# Mutations in a minibinder against an IraD/Gp25-like domain

The target is an IraD/Gp25-like domain-containing protein from Lachnospiraceae.

Target sequence: MAVVFVGFDYMNEEIVAEIKRNVTALLETPEGSCPGDRAYGISFDFVDMPINVAKNLAALSVIDKLEVYEPRVELKEITTETDLESGHLKNIYLIGPNKDYEETEADEE

Starting binder sequence: SKEFLLRAEEEIVAVIREQRKKKGLRELSDKSAKRLAFLSFKIPMEAAKKHKKVESFEEMIEQVKESIKEAIENQ

Here is the predicted structure of the unmutated complex.
């Protein structure tokens, strides 16, 4: 899998770095592998499913977990490419700011 | 048209909520459910444009609903 971050140029660099670390850790961690929080991470059960179902399950999983574990971002897009090295399909997740969270944060400050 | 797209979104969101509730899963926020509906519809819509095969919008919506049901069944 690969993660692409877009639309964060206006934000503080240290905050963006924190967001990138949190999202990357979340999306790279298999669900159930984290002691103390079995819900943390992403299920990879979409492997070997039909492409439309696999994309929907991947999107659902990422949207669900971002809402809980890193609500400052949202999933914008999923594209699928063939990994030239392995020949297998590879999801590319386009991650951007969650506009609604930014409005809430601004109100609190 | 925007009216038609809004109706399609509502139908897909309803399926998402019904199927997740049936599975005992956490209820998504309205924004998240709408985002999923949008992404699930965008894939077949782009394919239809590329191949110029937009013959039945209703069939496309039903296809999306079925793929969402199957995805949720595998959660």
């Amino acid at each position: 899998m690969a993660v692409v971050f877009v639309g964060f140029d206006y934000m503080n660099e240290e905050i963006v770095a924190e967001i990138k670390r949190n999202v990357t850790a979340l999306l790279e961690t298999p669900e159930g592998s984290c002691p103390g929080d079995r819900a943390y991470g992403i299920s990879f059960d979409f492997v070997d499913m039909p492409i439309n179902v696999a994309k929907n399950l991947a999107a659902l999983s990422v949207i669900d977990k971002l809402e809980v574990y890193e609500p400052r971002v949202e999933l914008k897009e999923i594209t699928t490419e063939t990994d030239l090295e392995s020949g297998h399909l590879k999801n590319i997740y386009l991650i951007g700011p969650n506009k609604d969270y930014e409005e809430t944060e601004a109100d609190e400050e | 048209s925007k009216e038609f797209l809004l109706r399609a979104e509502e139908e897909i969101v309803a399926v998402i909520r019904e199927q997740r509730k049936k599975k005992g899963l956490r209820e998504l926020s309205d924004k998240s459910a709408k985002r999923l509906a949008f992404l699930s519809f965008k894939i077949p819509m782009e394919a239809a444009k590329k191949h110029k095969k937009v013959e039945s919008f209703e069939e496309m919506i039903e296809q999306v609903k079925e793929s969402i049901k199957e995805a949720i069944e595998n959660q």

All structures and binding outcomes here are computed predictions, with no affinity measurements behind them.

## L36A/I72S

L36A/I72S is predicted to weaken binding relative to the parent, the best design so far and initially the starting binder. Binder L36, in helix 2, rests against target A59, L60 and I63, whereas alanine only grazes the latter two. S72 also gives up a faint contact with target L60. Reduced hydrophobic burial is a likely cause.

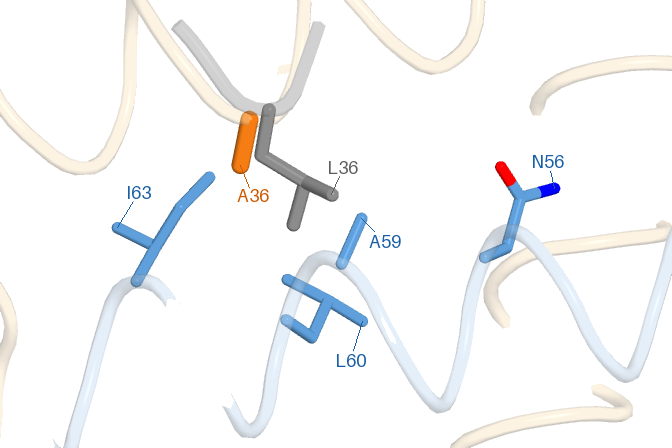
L36A is shown near target A59, L60 and I63, with the old side chain gray, the new one orange and target residues blue. These views use one predicted model apiece and draw its polar contacts as dashes; the discussion ignores those that don't recur across predictions.

## R35I/A71I

Predicted binding is sharply reduced by R35I/A71I, and the complex cannot be modelled reliably. Isoleucine cannot reproduce the salt bridge from binder R35 to target E74. In helix 3, it may also crowd the site where binder A71 meets target N56 and L57.

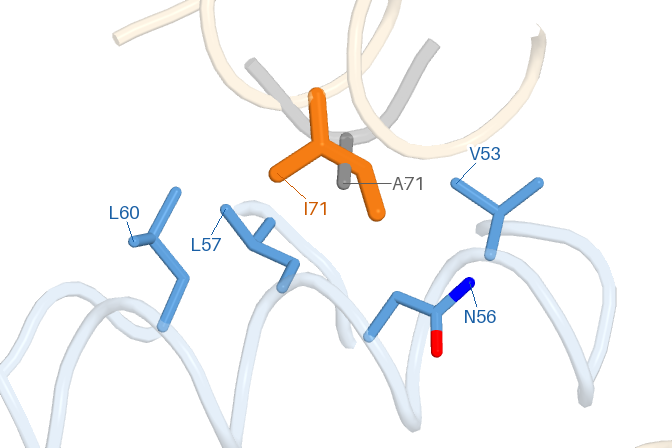
A71I is shown near target N56 and L57.

## L28F/L36I/I72K

L28F/L36I/I72K is predicted to be strongly deleterious. With the binding mode uncertain, only the parent offers clues. The variant enlarges binder loop residue L28 beside target D64, alters the branching at position 36 and puts a charge near nonpolar target L60, any of which could disturb the fit.

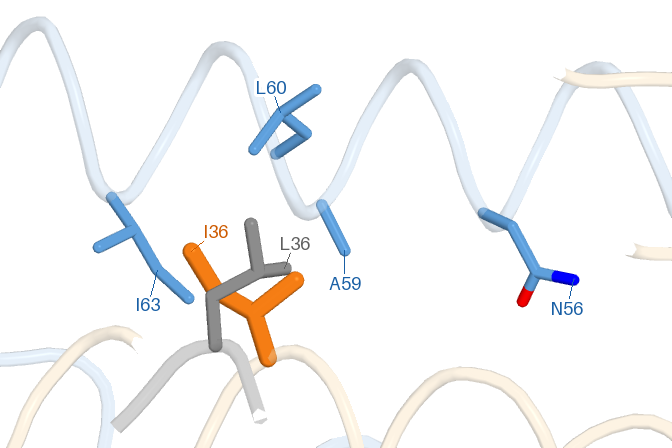
L36I is shown near target A59, L60 and I63.

## R20Y/L28Q

R20Y/L28Q is predicted to weaken binding greatly, leaving the binder's placement unresolved. In the parent, R20 in helix 1 lies against target L60 and pairs with target D64, which binder L28 also touches. Tyrosine removes that charge pair, while glutamine makes the loop contact more polar.

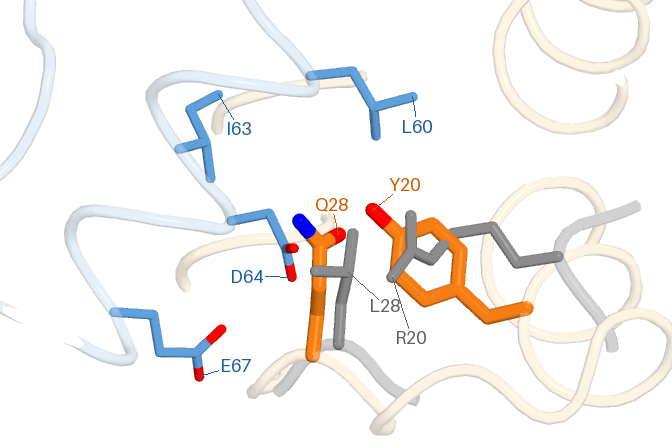
L28Q and R20Y are shown near target L60, I63 and D64.

## R20D/R26M/Q75R

Predicted binding falls steeply with R20D/R26M/Q75R, and no dependable complex emerges. Binder R26, in the loop, normally forms salt bridges with target D64 and E67. Methionine cannot, and D20 probably repels the same acidic patch. The effect of replacing terminal Q75, beside target L60, cannot be separated.

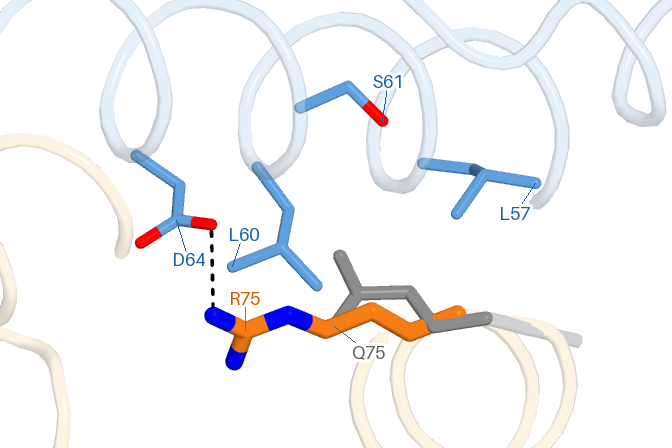
Q75R is shown near target L60 and D64.

## R26Y/I72A

R26Y/I72A is also predicted to be strongly deleterious, with no trustworthy binding mode. Besides its salt bridges, binder R26 hydrogen-bonds to the backbone of target D64 and contacts target V68. Tyrosine is unlikely to supply all of this, and alanine shortens the side chain facing target L60.

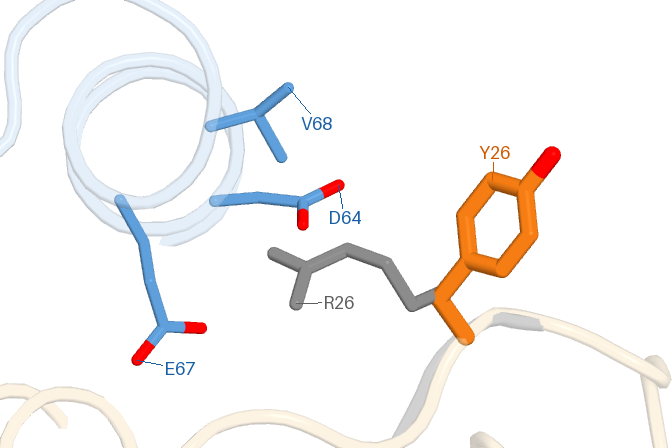
R26Y is shown near target D64, E67 and V68, with the variant laid onto the parent's pose.

## I43M/Q63S/A71N

With I43M/Q63S/A71N, predicted binding is greatly reduced and the interface is poorly defined. In the parent, I43 leans on target K55 and Q63 just reaches target N52. Asparagine may be too large for the A71 site, although its contribution is not isolated.

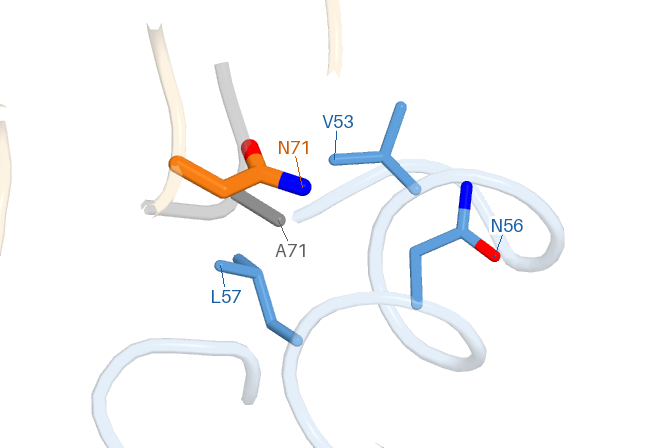
A71N is shown near target V53, N56 and L57.

## E27P/S67D

E27P/S67D is predicted to strengthen binding and becomes the parent. Binder P27 brushes target E67, while D67 in helix 3 exchanges serine's hydrogen bond to target N56 for contact with target V53. These shifts hardly explain the gain. Proline may stiffen the loop, and it removes a negative charge near an acidic surface.

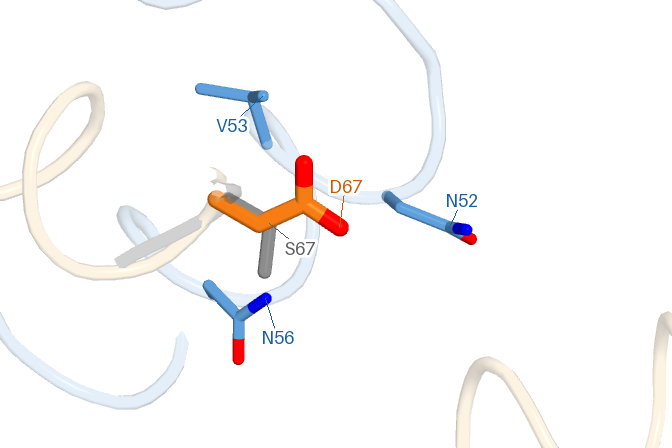
S67D is shown near target N52, V53 and N56.

## R20K/A71H/I72V

R20K/A71H/I72V is predicted to weaken binding severely, and the binder cannot be placed with confidence. Lysine retains the charge facing target D64, but valine shortens a side chain that now contacts target L60. Histidine, crowding target N56 and L57, is a plausible source of the loss.

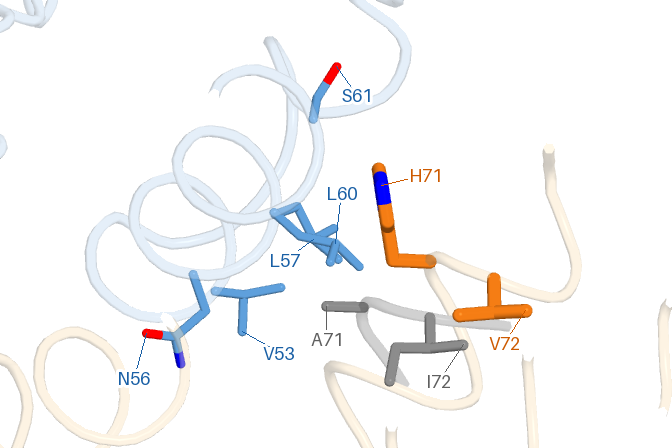
A71H and I72V are shown near target N56, L57 and L60.

## F38Y/S40A

F38Y/S40A is predicted to be neutral and is not carried forward. In helix 2, binder Y38 only skims target E77, and A40 remains as marginal to target N56 as serine was. Binder R35 gains a hydrogen bond to the backbone of target L75, without evident benefit.

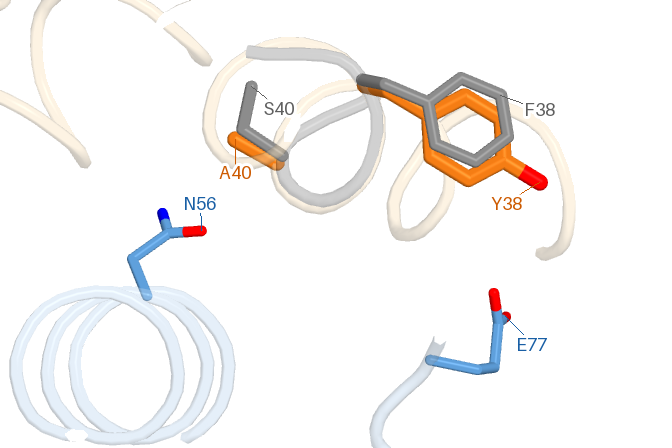
F38Y and S40A are shown near target N56 and E77.

## L28I/S29T

Predicted binding is reduced by L28I/S29T. Binder T29 preserves serine's hydrogen bonds to target E67, but residue 28 shifts its contact from target D64 to E67, and binder L39 loses touch with target E77. Adjacent β-branched residues may constrain the loop unfavorably.

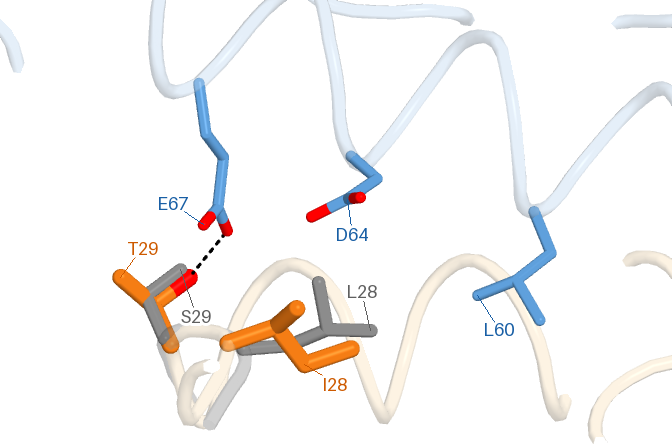
L28I and S29T are shown near target D64 and E67.

## S40T/A71K

S40T/A71K is predicted to be highly deleterious and yields no reliable model. Threonine adds only a methyl group near target N56, whereas lysine brings a long, charged chain into the A71 site beside target L57, making it the likelier cause.

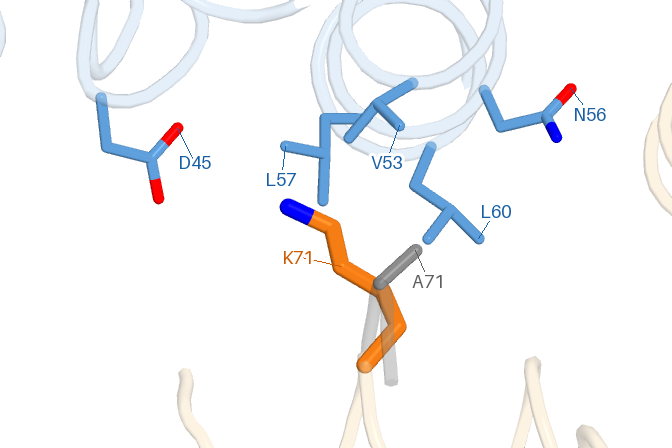
A71K is shown near target V53, N56 and L57.

## S32E/L36M

For S32E/L36M, predicted binding drops sharply and the docking is uncertain. Binder S32, in helix 2, hydrogen-bonds to target E67, so glutamate would probably introduce repulsion. Methionine stays hydrophobic but may fit target A59, L60 and I63 less well than leucine.

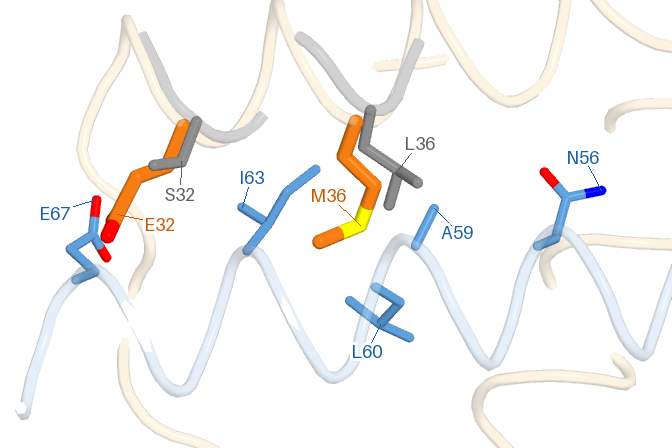
L36M and S32E are shown near target L60, I63 and E67, with the variant laid onto the parent's pose.

## L28A/L36P/I43T

L28A/L36P/I43T is predicted to weaken binding greatly, with no well-defined complex. Each mutation trims a hydrophobic contact residue, including binder I43 against target N52 and K55. Proline probably also distorts helix 2.

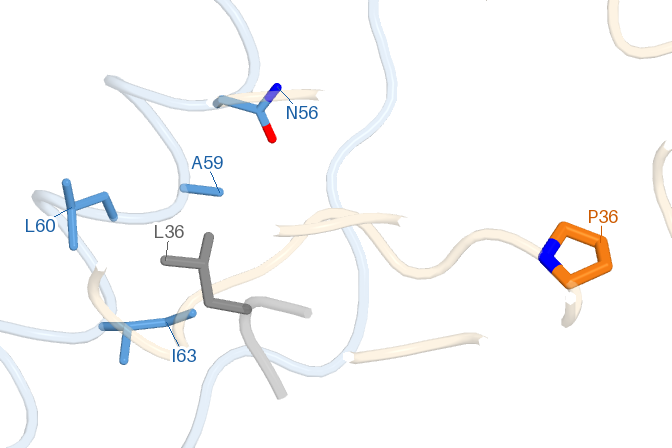
L36P is shown near target A59, L60 and I63, with the variant laid onto the parent's pose.

## R20K/P44Q/A47S

R20K/P44Q/A47S is predicted to be strongly beneficial and becomes the parent. Binder K20 keeps the salt bridge to target D64. In helix 2, S47 gains a hydrogen bond to target N52, which Q44 lightly touches. Binder S40 now hydrogen-bonds to target N56, and I43 contacts it, although some packing against target E77 is lost. Removing proline may let the helix settle closer, but no mutation can be credited alone. The result also suggests that R20K was not the main problem in R20K/A71H/I72V.

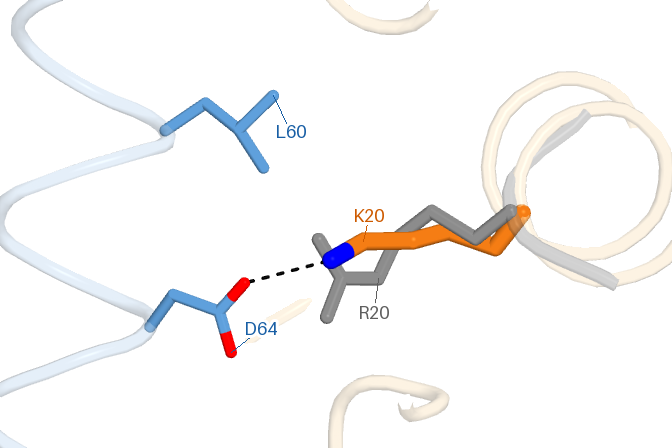
R20K is shown near target L60 and D64.

## R26E/K31E/L36R

R26E/K31E/L36R is predicted to be deleterious. Binder E26 makes no lasting target contact, and E31 forfeits lysine's salt bridges to target E74 and D100 and its hydrogen bond to target N98. Binder R36 pairs with target D64 and E67 while still touching L60 and I63, but this apparently cannot offset the charge reversals.

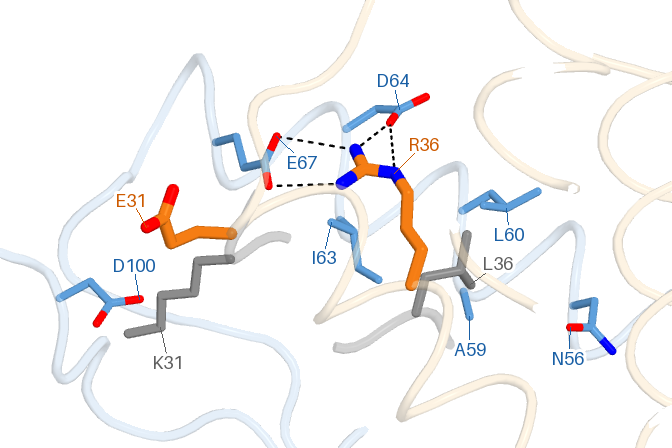
L36R and K31E are shown near target L60, D64, E67 and D100.

## R26Q/Q75N

Predicted binding is reduced with R26Q/Q75N. Binder Q26 disengages from the target, while the shorter N75 touches target L57 and L60 but loses glutamine's hydrogen bond to D64. Both mutations thus withdraw polar partners from the acidic patch, which probably explains the decline.

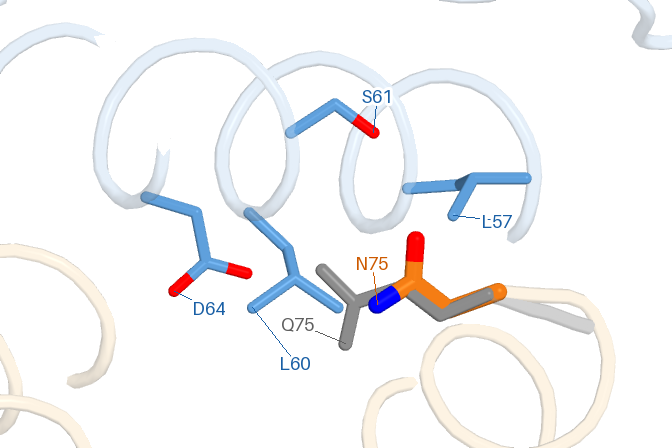
Q75N is shown near target L57, L60 and D64.

## R26M/I43L/Q44N

R26M/I43L/Q44N is predicted to weaken binding substantially. Binder M26 and N44 make no persistent target contacts, and L43 retains target K55 but trades N52 and N56 for I78. Binder L28 and R35 also leave target I63, suggesting a broader loosening of the interface.

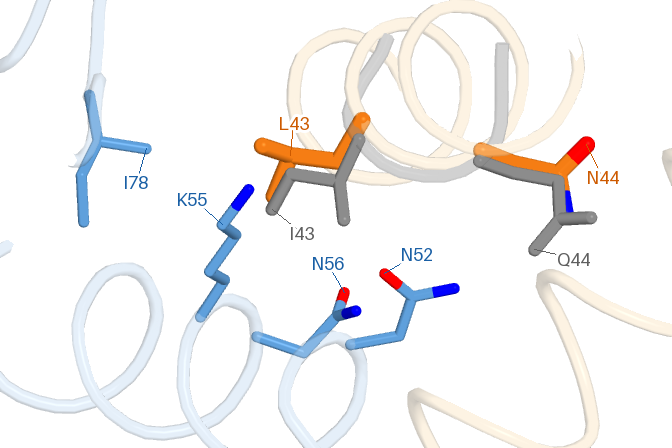
I43L and Q44N are shown near target N52, K55, N56 and I78.

## L39F/I43L/A71V

L39F/I43L/A71V is predicted to be strongly deleterious. Binder F39 leaves target L75 for K55, N56, A59 and I78, and V71 extends its contacts to target V53 and L60. However, binder L43 loses target N56, R35 loses I63 and L36 loses A59. The added bulk may displace helix 2 from its better fit.

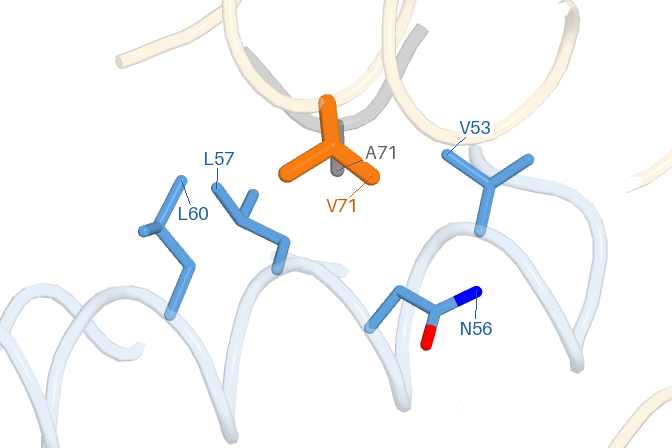
A71V is shown near target V53, N56, L57 and L60.

## The final design and the target's preferences

The best design carries R20K/E27P/P44Q/A47S/S67D. Its interface is modelled with confidence, and its predicted binding is much improved over the start.

Final binder sequence: SKEFLLRAEEEIVAVIREQKKKKGLRPLSDKSAKRLAFLSFKIQMESAKKHKKVESFEEMIEQVKEDIKEAIENQ

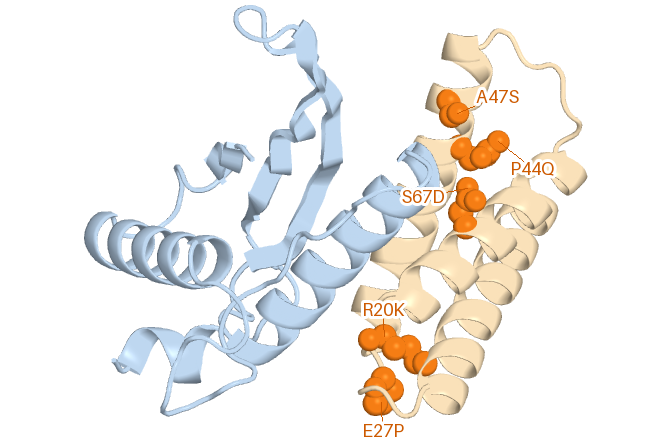
The final complex is shown with the target pale blue, the binder pale orange and side chains that differ from the start as orange spheres.

The predictions favor positive charge facing the target's acidic residues: binder K20 and R26 at D64, R26 also at E67, K31 at E74 and D100, R35 at E74, and K42 at E77. Every variant replacing R26 has weaker predicted binding. Small hydroxyl side chains suit the nearby polar groups, with binder S29 and S32 bonding to target E67, and S47 to target N52.

The nonpolar contacts appear to depend on shape. The models favor binder L36 against target A59, L60 and I63, L28 beside I63 and D64, I43 against N52, K55 and N56, and a small alanine at binder position 71 against target N56 and L57. They disfavor extra bulk at 71, acidic residues facing the acidic patches and, probably, proline within helix 2. Because every variant combines mutations, these preferences for individual positions remain inferences.